# Changing a nanobody against an Ltp-like HTH domain protein

The target is a putative host cell surface-exposed lipoprotein from Actinomycetota, containing an Ltp-like HTH region domain.

Target sequence, possibly one domain of the protein: MKPSPSPTVKTTSVKPSVKPSPSPTVKPSVKPSVKPSPKIIVKKETLSQKNAVKAAENYIRIMPFSRDGLIKQLKYEGYSTADATYAVDKLKIDYNKQALKAAETYLDMMAFSRSGLIKQLKYEGYTTKQATYAVDKVGL

Starting nanobody, numbered sequentially along the chain: QVQLVESGGGLVQAGGSLRLSCAASGSISRYRLLGWYRQAPGKQRELVAAIASGGTTNYADSVKGRFTLSRDNAKNTVYLQMNSLKPEDTAVYYCNVKGLSEYWGQGTQVTVSS

In silico complex, binder last:
């Protein structure tokens, strides 16, 4: 049992029902560690969410990803869609920069036309704007 | 960890055809680049053909029009169809995949006799 359980919808329409109030103490000791129990009040990351964030950070260090690509990678490892999406969005990644890094990496590995590289980046889940930005920046 | 196993090599007369296969122990649709390299005796390993995950292919000039790279994601297999083979195509052919990691097969010998 924790902080403030009685949700208590004190219905109160009503009730002066007489409760013995042993000193109702309205001196709410305003506990600084005020905290109470509702899960909504304390939104802590779960361990699974924390692990998903660490995994996403590791993947971005290895190579560039689109938003959808990174979510798919985390799901492949067994994270739920909700935990993968949470982690990827928490990182606030600049996907124009990711698309640019991806374009540079592809051009280091083989030749592409402009339309071919845009198609490849979109296949990996970059938006048309992100793919076009990246391809313009590499000079195609 | 992914293992790659090449097959389909062998001895063939000039003008003949071979089809190389590379079977992967994991899904090849998750890799960004798949390809074939070859190494002839005394020479450095060179790219023969590559395909990006979205389907774009690239071929060495010496094999364009004669070799075709394809993949079958359901079988986790990459193929190299080699037509109009020449003695200069004699080499050990290696399958390669690149993505989060890079993996190489053990190689399959192709020998083209005159």
């Amino acid at each position: 049992m924790k902080p403030s359980p009685s949700p208590t919808v004190k219905t109160t329409s009503v009730k002066p029902s007489v409760k013995p109030s042993p000193s109702p103490t309205v001196k709410p000791s305003v506990k600084p560690s005020v905290k109470p129990s509702p899960k909504i009040i304390v939104k802590k990351e779960t361990l699974s969410q924390k692990n998903a964030v660490k995994a996403a950070e590791n993947y971005i260090r290895i190579m560039p990803f689109s938003r959808d690509g990174l979510i798919k990678q985390l799901k492949y490892e067994g994270y739920s869609t909700a935990d993968a999406t949470y982690a990827v969005d928490k990182l606030k990644i600049d996907y124009n920069k990711q698309a640019l890094k991806a374009a540079e990496t592809y051009l280091d590995m083989m030749a592409f036309s402009r339309s071919g590289l845009i198609k490849q980046l979109k296949y990996e889940g970059y938006t048309t704007k992100q793919a076009t930005y990246a391809v313009d920046k590499v000079g195609l | 960890q992914v293992q790659l196993v090449e097959s389909g090599g062998g001895l063939v007369q000039a003008g003949g055809s071979l089809r190389l296969s590379c079977a992967a122990s994991g899904s090849i649709s998750r890799y960004r680049l798949l390809g074939w390299y070859r190494q002839a005796p005394g020479k450095q390993r060179e790219l023969v053909a590559a395909i990006a995950s979205g389907g774009t292919t690239n071929y060495a000039d010496s094999v364009k029009g004669r070799f075709t790279l394809s993949r079958d994601n359901a079988k986790n297999t990459v193929y190299l169809q080699m037509n109009s083979l020449k003695p200069e195509d004699t080499a050990v052919y290696y399958c390669n995949v690149k993505g989060l990691s890079e993996y190489w097969g053990q190689g399959t010998q192709v020998t083209v006799s005159s």

The structures here are computed, so every effect on binding is a prediction rather than a measurement.

1. What does R30K do in the binder's CDR1 loop? The mutant ranks worse than the starting design. Arg30 hydrogen-bonds to the target's Gln73 and rests against Tyr76. Lysine keeps the positive charge and stays on Tyr76, but its hydrogen bond goes to that tyrosine instead. Arginine's longer reach and flat tip may suit this helical surface better.

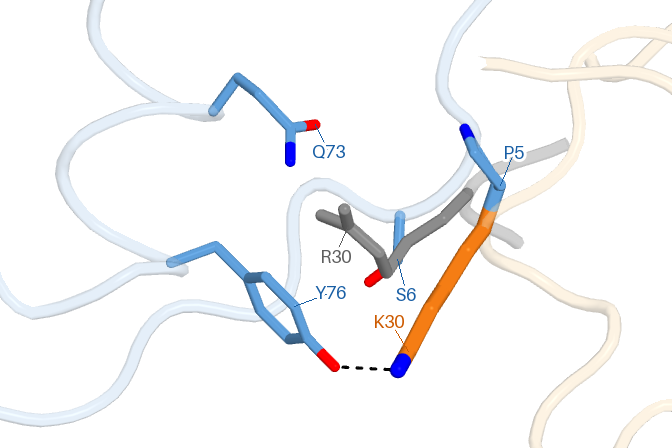
R30K near target Gln73 and Tyr76, with the old side chain gray, the new one orange and target residues blue. Here and below, any dashes link polar atoms that lie close in one sampled model; the text goes by what most predictions agree on, which may be fewer bonds.

2. How do R30I, S53D and G55S fare together? They rank far worse, and the mutant has no reliable placement on the target. Isoleucine cannot make Arg30's hydrogen bond. In CDR2, Ser53 bonds to the target's Gln120 and lies against Tyr123, and an aspartate there might be repelled by nearby Glu124. Gly55 only grazes Gln120. No one change can be singled out.

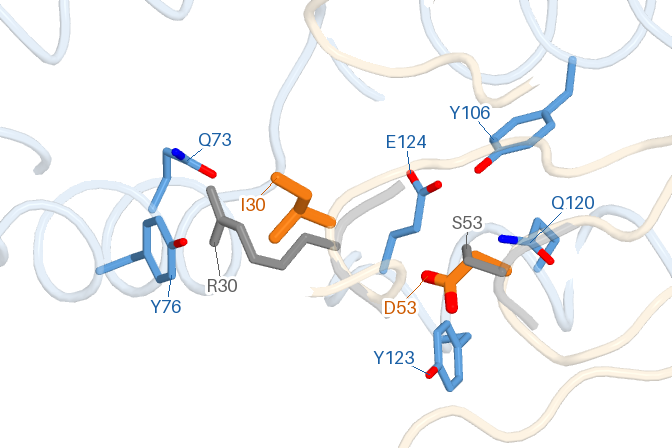
S53D and R30I overlaid on the starting pose, with target Gln73, Tyr76, Gln120, Tyr123 and Glu124.

3. What about R30N, S53I and L100P? This mutant ranks far worse, with its position on the target uncertain. Leu100, in CDR3, normally nestles into a hydrophobic patch formed by the target's Tyr59, Ile62, Met63 and Phe65. Proline would cover less of it and constrain the loop, while the other changes shorten residue 30 and remove Ser53's hydroxyl.

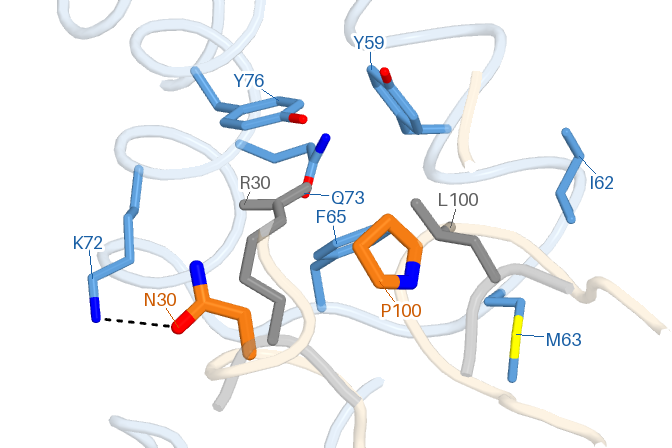
L100P and R30N beside target Tyr59, Ile62, Met63, Phe65, Gln73 and Tyr76.

4. Where do L33I, A52Y and G54H leave the design? It ranks far worse, and no dependable complex emerges. In the running best, Leu33 touches the target's Met109 and Met110, Ala52 sits against Gln120, and Gly54 bonds to Gln120 through its backbone. Rings in place of these small CDR2 residues could crowd the target, though isoleucine's branching may also matter.

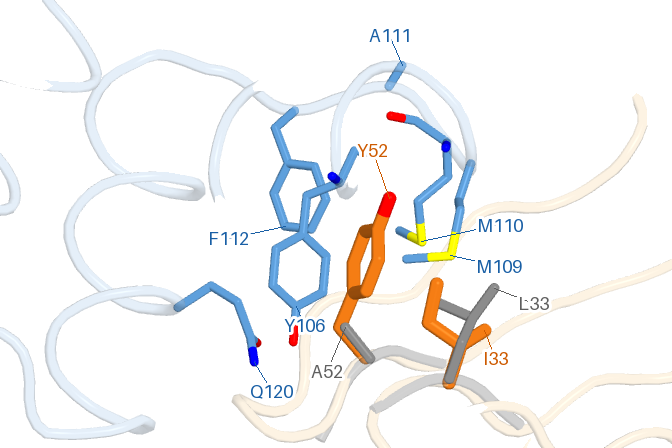
A52Y and L33I overlaid on the starting pose, with target Met109, Met110, Phe112 and Gln120.

5. What comes of R32N, L33V and S53L? The combination ranks far worse. Arg32 lies against the target's Met63 and forms a salt bridge with Glu124, whereas Asn32 loses both and touches Tyr106. Val33 keeps the target's Met109 and Met110 and adds Tyr106. Leu53 stays against Tyr123 but cannot replace serine's bond to Gln120. The lost polar links are a plausible cause, although none is tested alone here.

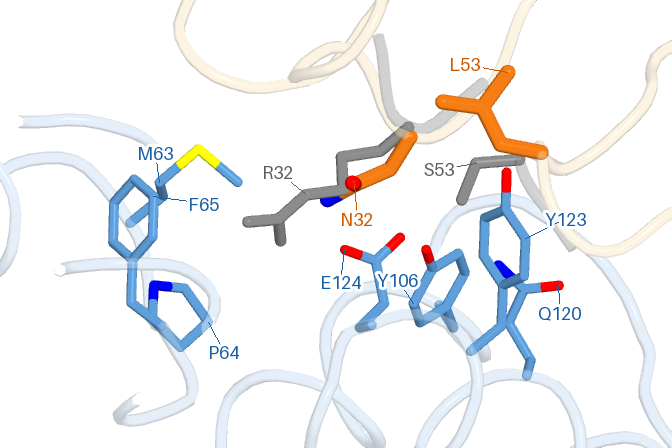
R32N and S53L with target Met63, Tyr106, Gln120, Tyr123 and Glu124.

6. How does the binder respond to R30L, R32K and A52H? It ranks far worse, leaving no trustworthy view of the new contacts. Lysine could in principle still pair with the target's Glu124, but keeping that charge is not enough in this combination. Leu30 cannot hydrogen-bond to Gln73, and His52 needs much more room beside Gln120 than alanine does.

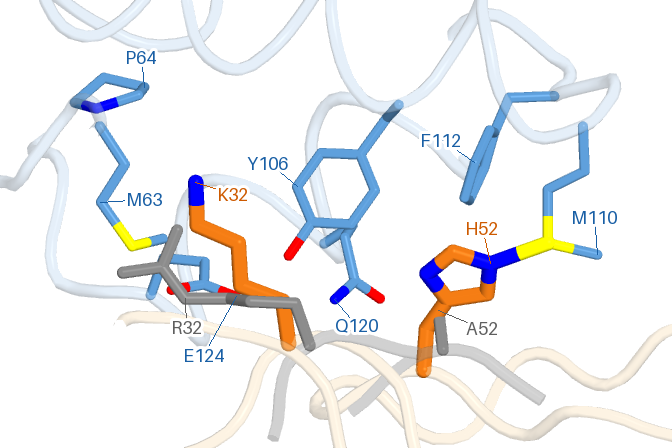
R32K and A52H near target Met63, Met110, Gln120 and Glu124.

7. And R30P with G54S and G55V? Again the mutant ranks far worse, without a convincing fit to the target. Proline removes the long side chain that reaches the target's Gln73 and Tyr76. Replacing both glycines also limits the shapes CDR2 can take beside Gln120, so either loop could be responsible.

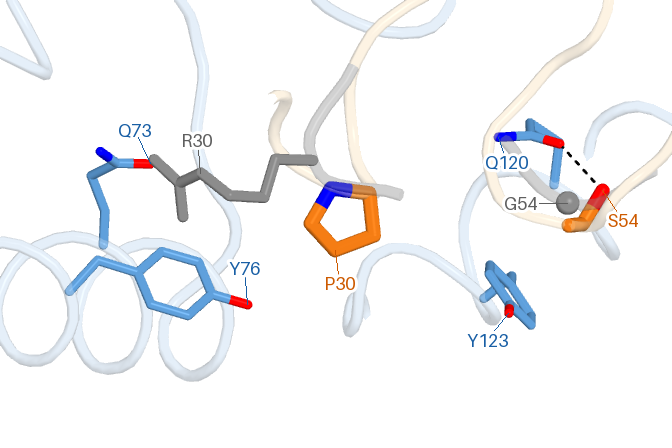
G54S and R30P with target Gln73, Tyr76, Gln120 and Tyr123.

8. What happens with S53N, G99L and L100V? The result ranks far worse, and its binding mode is unresolved. Gly99, which only brushes the target's Met63, gains a bulky side chain, while valine has less reach than Leu100 into the hydrophobic patch. Asparagine remains polar but may not reproduce Ser53's bond to the target's Gln120. These effects cannot be separated.

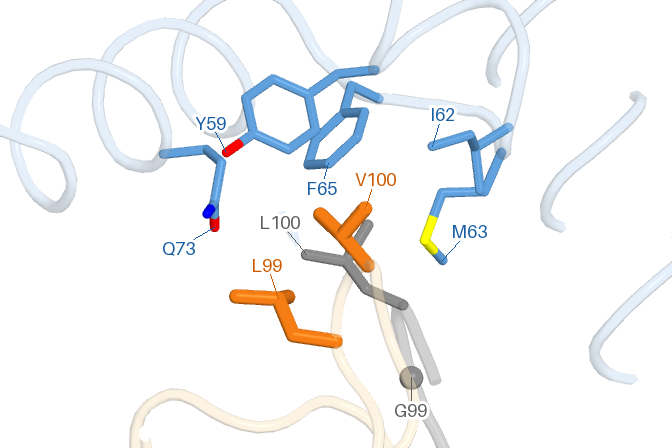
L100V and G99L near target Tyr59, Ile62, Met63 and Phe65.

9. What does L100F do by itself? It ranks far worse, and the binder can no longer be placed with confidence. Phenylalanine is hydrophobic like leucine, but larger, flat and rigid. The patch made by the target's Tyr59, Ile62, Met63 and Phe65 therefore seems to select for shape as well as greasiness.

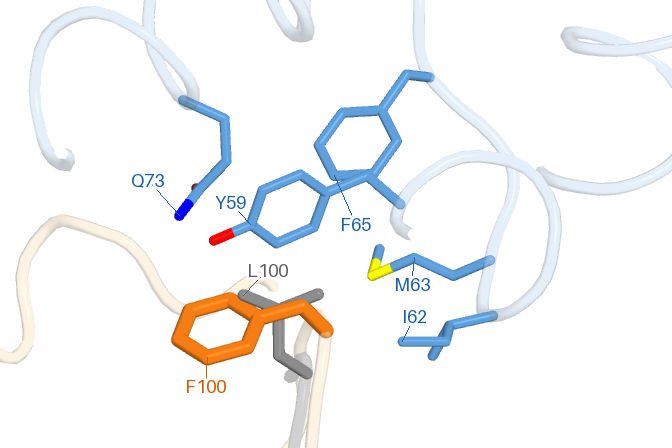
L100F among target Tyr59, Ile62, Met63 and Phe65.

10. How does S53G compare with the running best? It ranks worse. Gly53 makes a backbone hydrogen bond to the target's Tyr123, but serine's bond to Gln120 and its snug contact with Tyr123 are gone. The new bond apparently does not make up for them, and glycine may also loosen the loop.

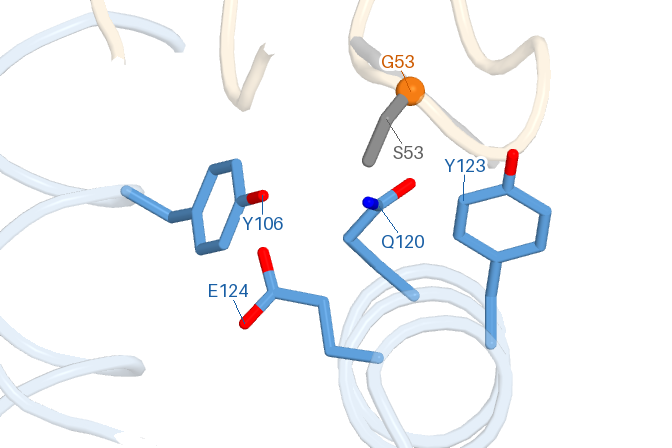
S53G beside target Gln120, Tyr123 and Glu124.

11. What is the effect of N58P, at the end of CDR2? The mutant ranks far worse, with no credible docked structure. Asn58 lies against the target's Met110. Proline removes its polar side chain, lacks a backbone NH and restricts the chain's angles, which could distort the stretch facing this target loop.

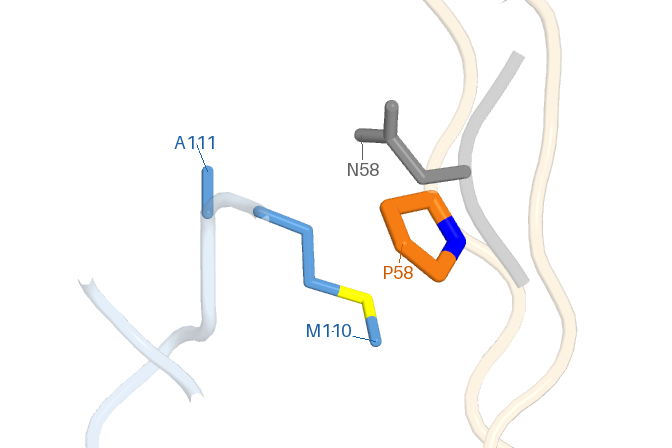
N58P next to target Met110 and Ala111.

12. How does L33M fare in CDR1? It ranks better and becomes the running best. Met33 touches the same target residues as leucine, Met109 and Met110, and its unbranched, flexible side chain may settle between them more easily. Elsewhere, the binder's Ser53 gains a hydrogen bond to the target's Glu124, while Arg30 loses its bond to Gln73. The contacts alone do not clearly explain the gain.

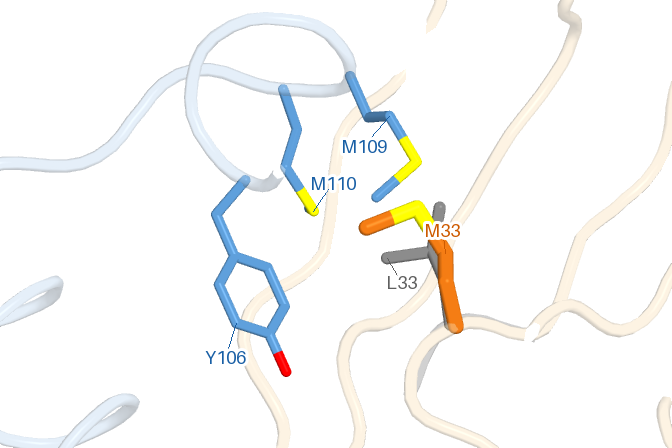
L33M with target Tyr106, Met109 and Met110.

13. With Met33 carried forward, what does G54S do? This mutant ranks worse. Ser54 keeps the backbone bond to the target's Gln120, adds a side-chain bond to it, and presses against Gln120 and Tyr123. However, the binder's Leu100 loses touch with the target's Ile62. Serine may strain the turn or nudge the whole binder, so extra local contacts need not mean a better fit.

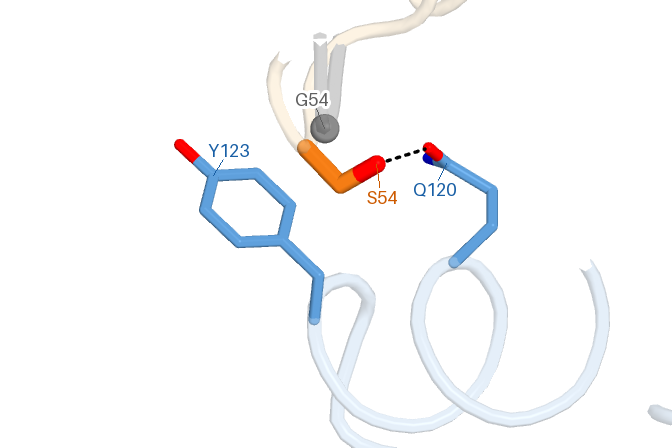
G54S beside target Gln120 and Tyr123.

14. What do T57I, N58D and K98R bring together? The mutant ranks better, and all three changes join Met33 in the running best. Asp58 keeps asparagine's contact with the target's Met110, also touches Ala111, and hydrogen-bonds to its backbone, where an NH would suit a carboxylate. In CDR3, Arg98 rests against Met109, which lysine only skims. Ile57, like threonine, hardly meets Met110. The binder's Ala52 also gains contact with Met110 and Gln120. A closer fit around the target's methionines may explain the result, but no single change can take the credit.

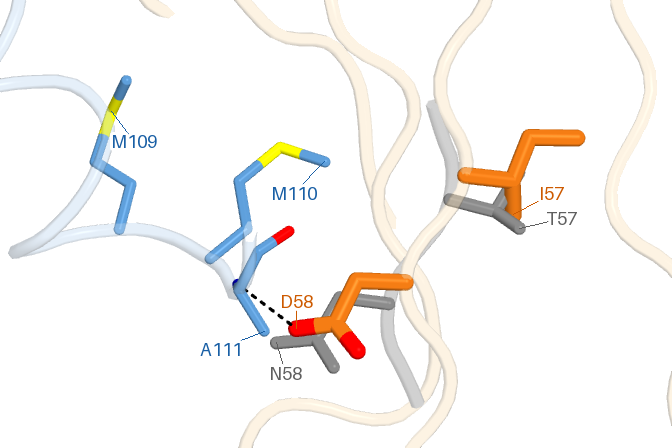
N58D and T57I near target Met109, Met110 and Ala111.

15. What follows from R32E, S53D and L100D? The design ranks far worse, and its placement becomes unreliable. In the running best, Arg32 pairs with the target's Glu124, touches Met63 and Tyr106, and bonds to the backbone of Pro64. Ser53 bonds to Gln120 and Glu124. Acids at both positions would probably repel Glu124, while Asp100 brings a charge to the hydrophobic patch.

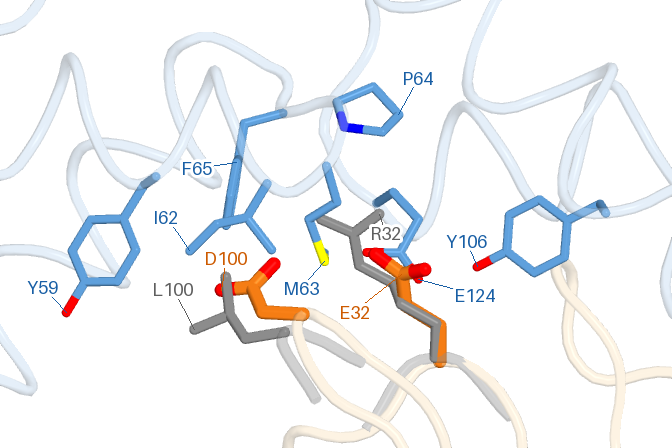
R32E and L100D overlaid on the running best's pose, with target Tyr59, Ile62, Met63, Pro64, Phe65 and Glu124.

16. And L100D alone? It too ranks far worse. Leucine's close fit against the target's Tyr59, Ile62, Met63 and Phe65 dwindles to faint contact with Ile62 and Met63, probably because aspartate is short and costly to bury. The binder's Met33 now meets the target's Tyr106, and its Tyr37 meets Met109, but these gains do not compensate.

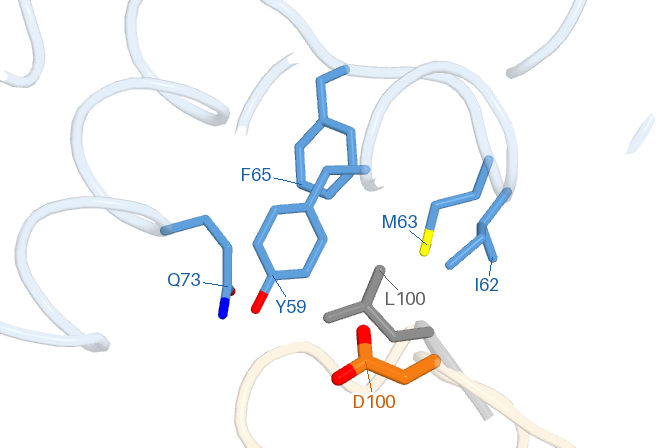
L100D among target Tyr59, Ile62, Met63 and Phe65.

The best design overall is mutant 14, carrying L33M, T57I, N58D and K98R. It ranks far better than the start and has a confidently predicted interface.

Final sequence: QVQLVESGGGLVQAGGSLRLSCAASGSISRYRMLGWYRQAPGKQRELVAAIASGGTIDYADSVKGRFTLSRDNAKNTVYLQMNSLKPEDTAVYYCNVRGLSEYWGQGTQVTVSS

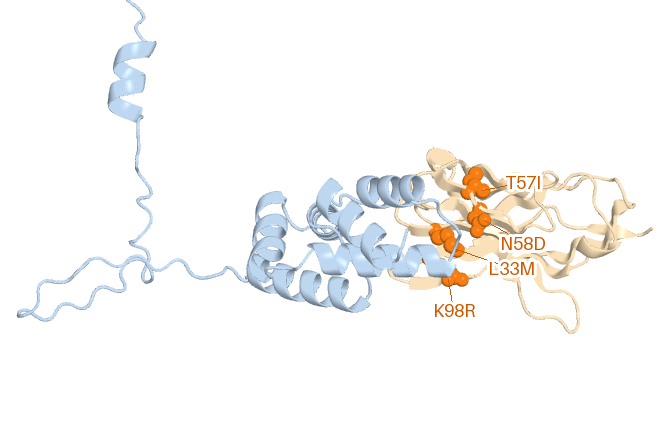
The final complex, with the target pale blue, the binder pale orange and the side chains that differ from the start as orange spheres.

For this target, the predictions favor leucine at binder position 100, fitted against Tyr59, Ile62, Met63 and Phe65. They also favor keeping Arg32 and the small, polar Ser53 facing the target's Glu124, with Ser53 and the backbone of Gly54 bonding to Gln120. Arginine is preferred to lysine at position 30, beside the target's Tyr76.

The gains come around the target's Met109, Met110 and Ala111. Flexible, hydrophobic methionine is favored at binder position 33, while Ile57, Asp58 and Arg98 are supported only as a set. The binder's Thr56 touches the target's Phe112 but is never varied.

The predictions argue against an aromatic ring or an acid at position 100, proline at 58, glycine at 53 and serine at 54. Bulky residues at 52 and acids facing the target's Glu124 also look unfavorable, though that evidence comes only from combined changes.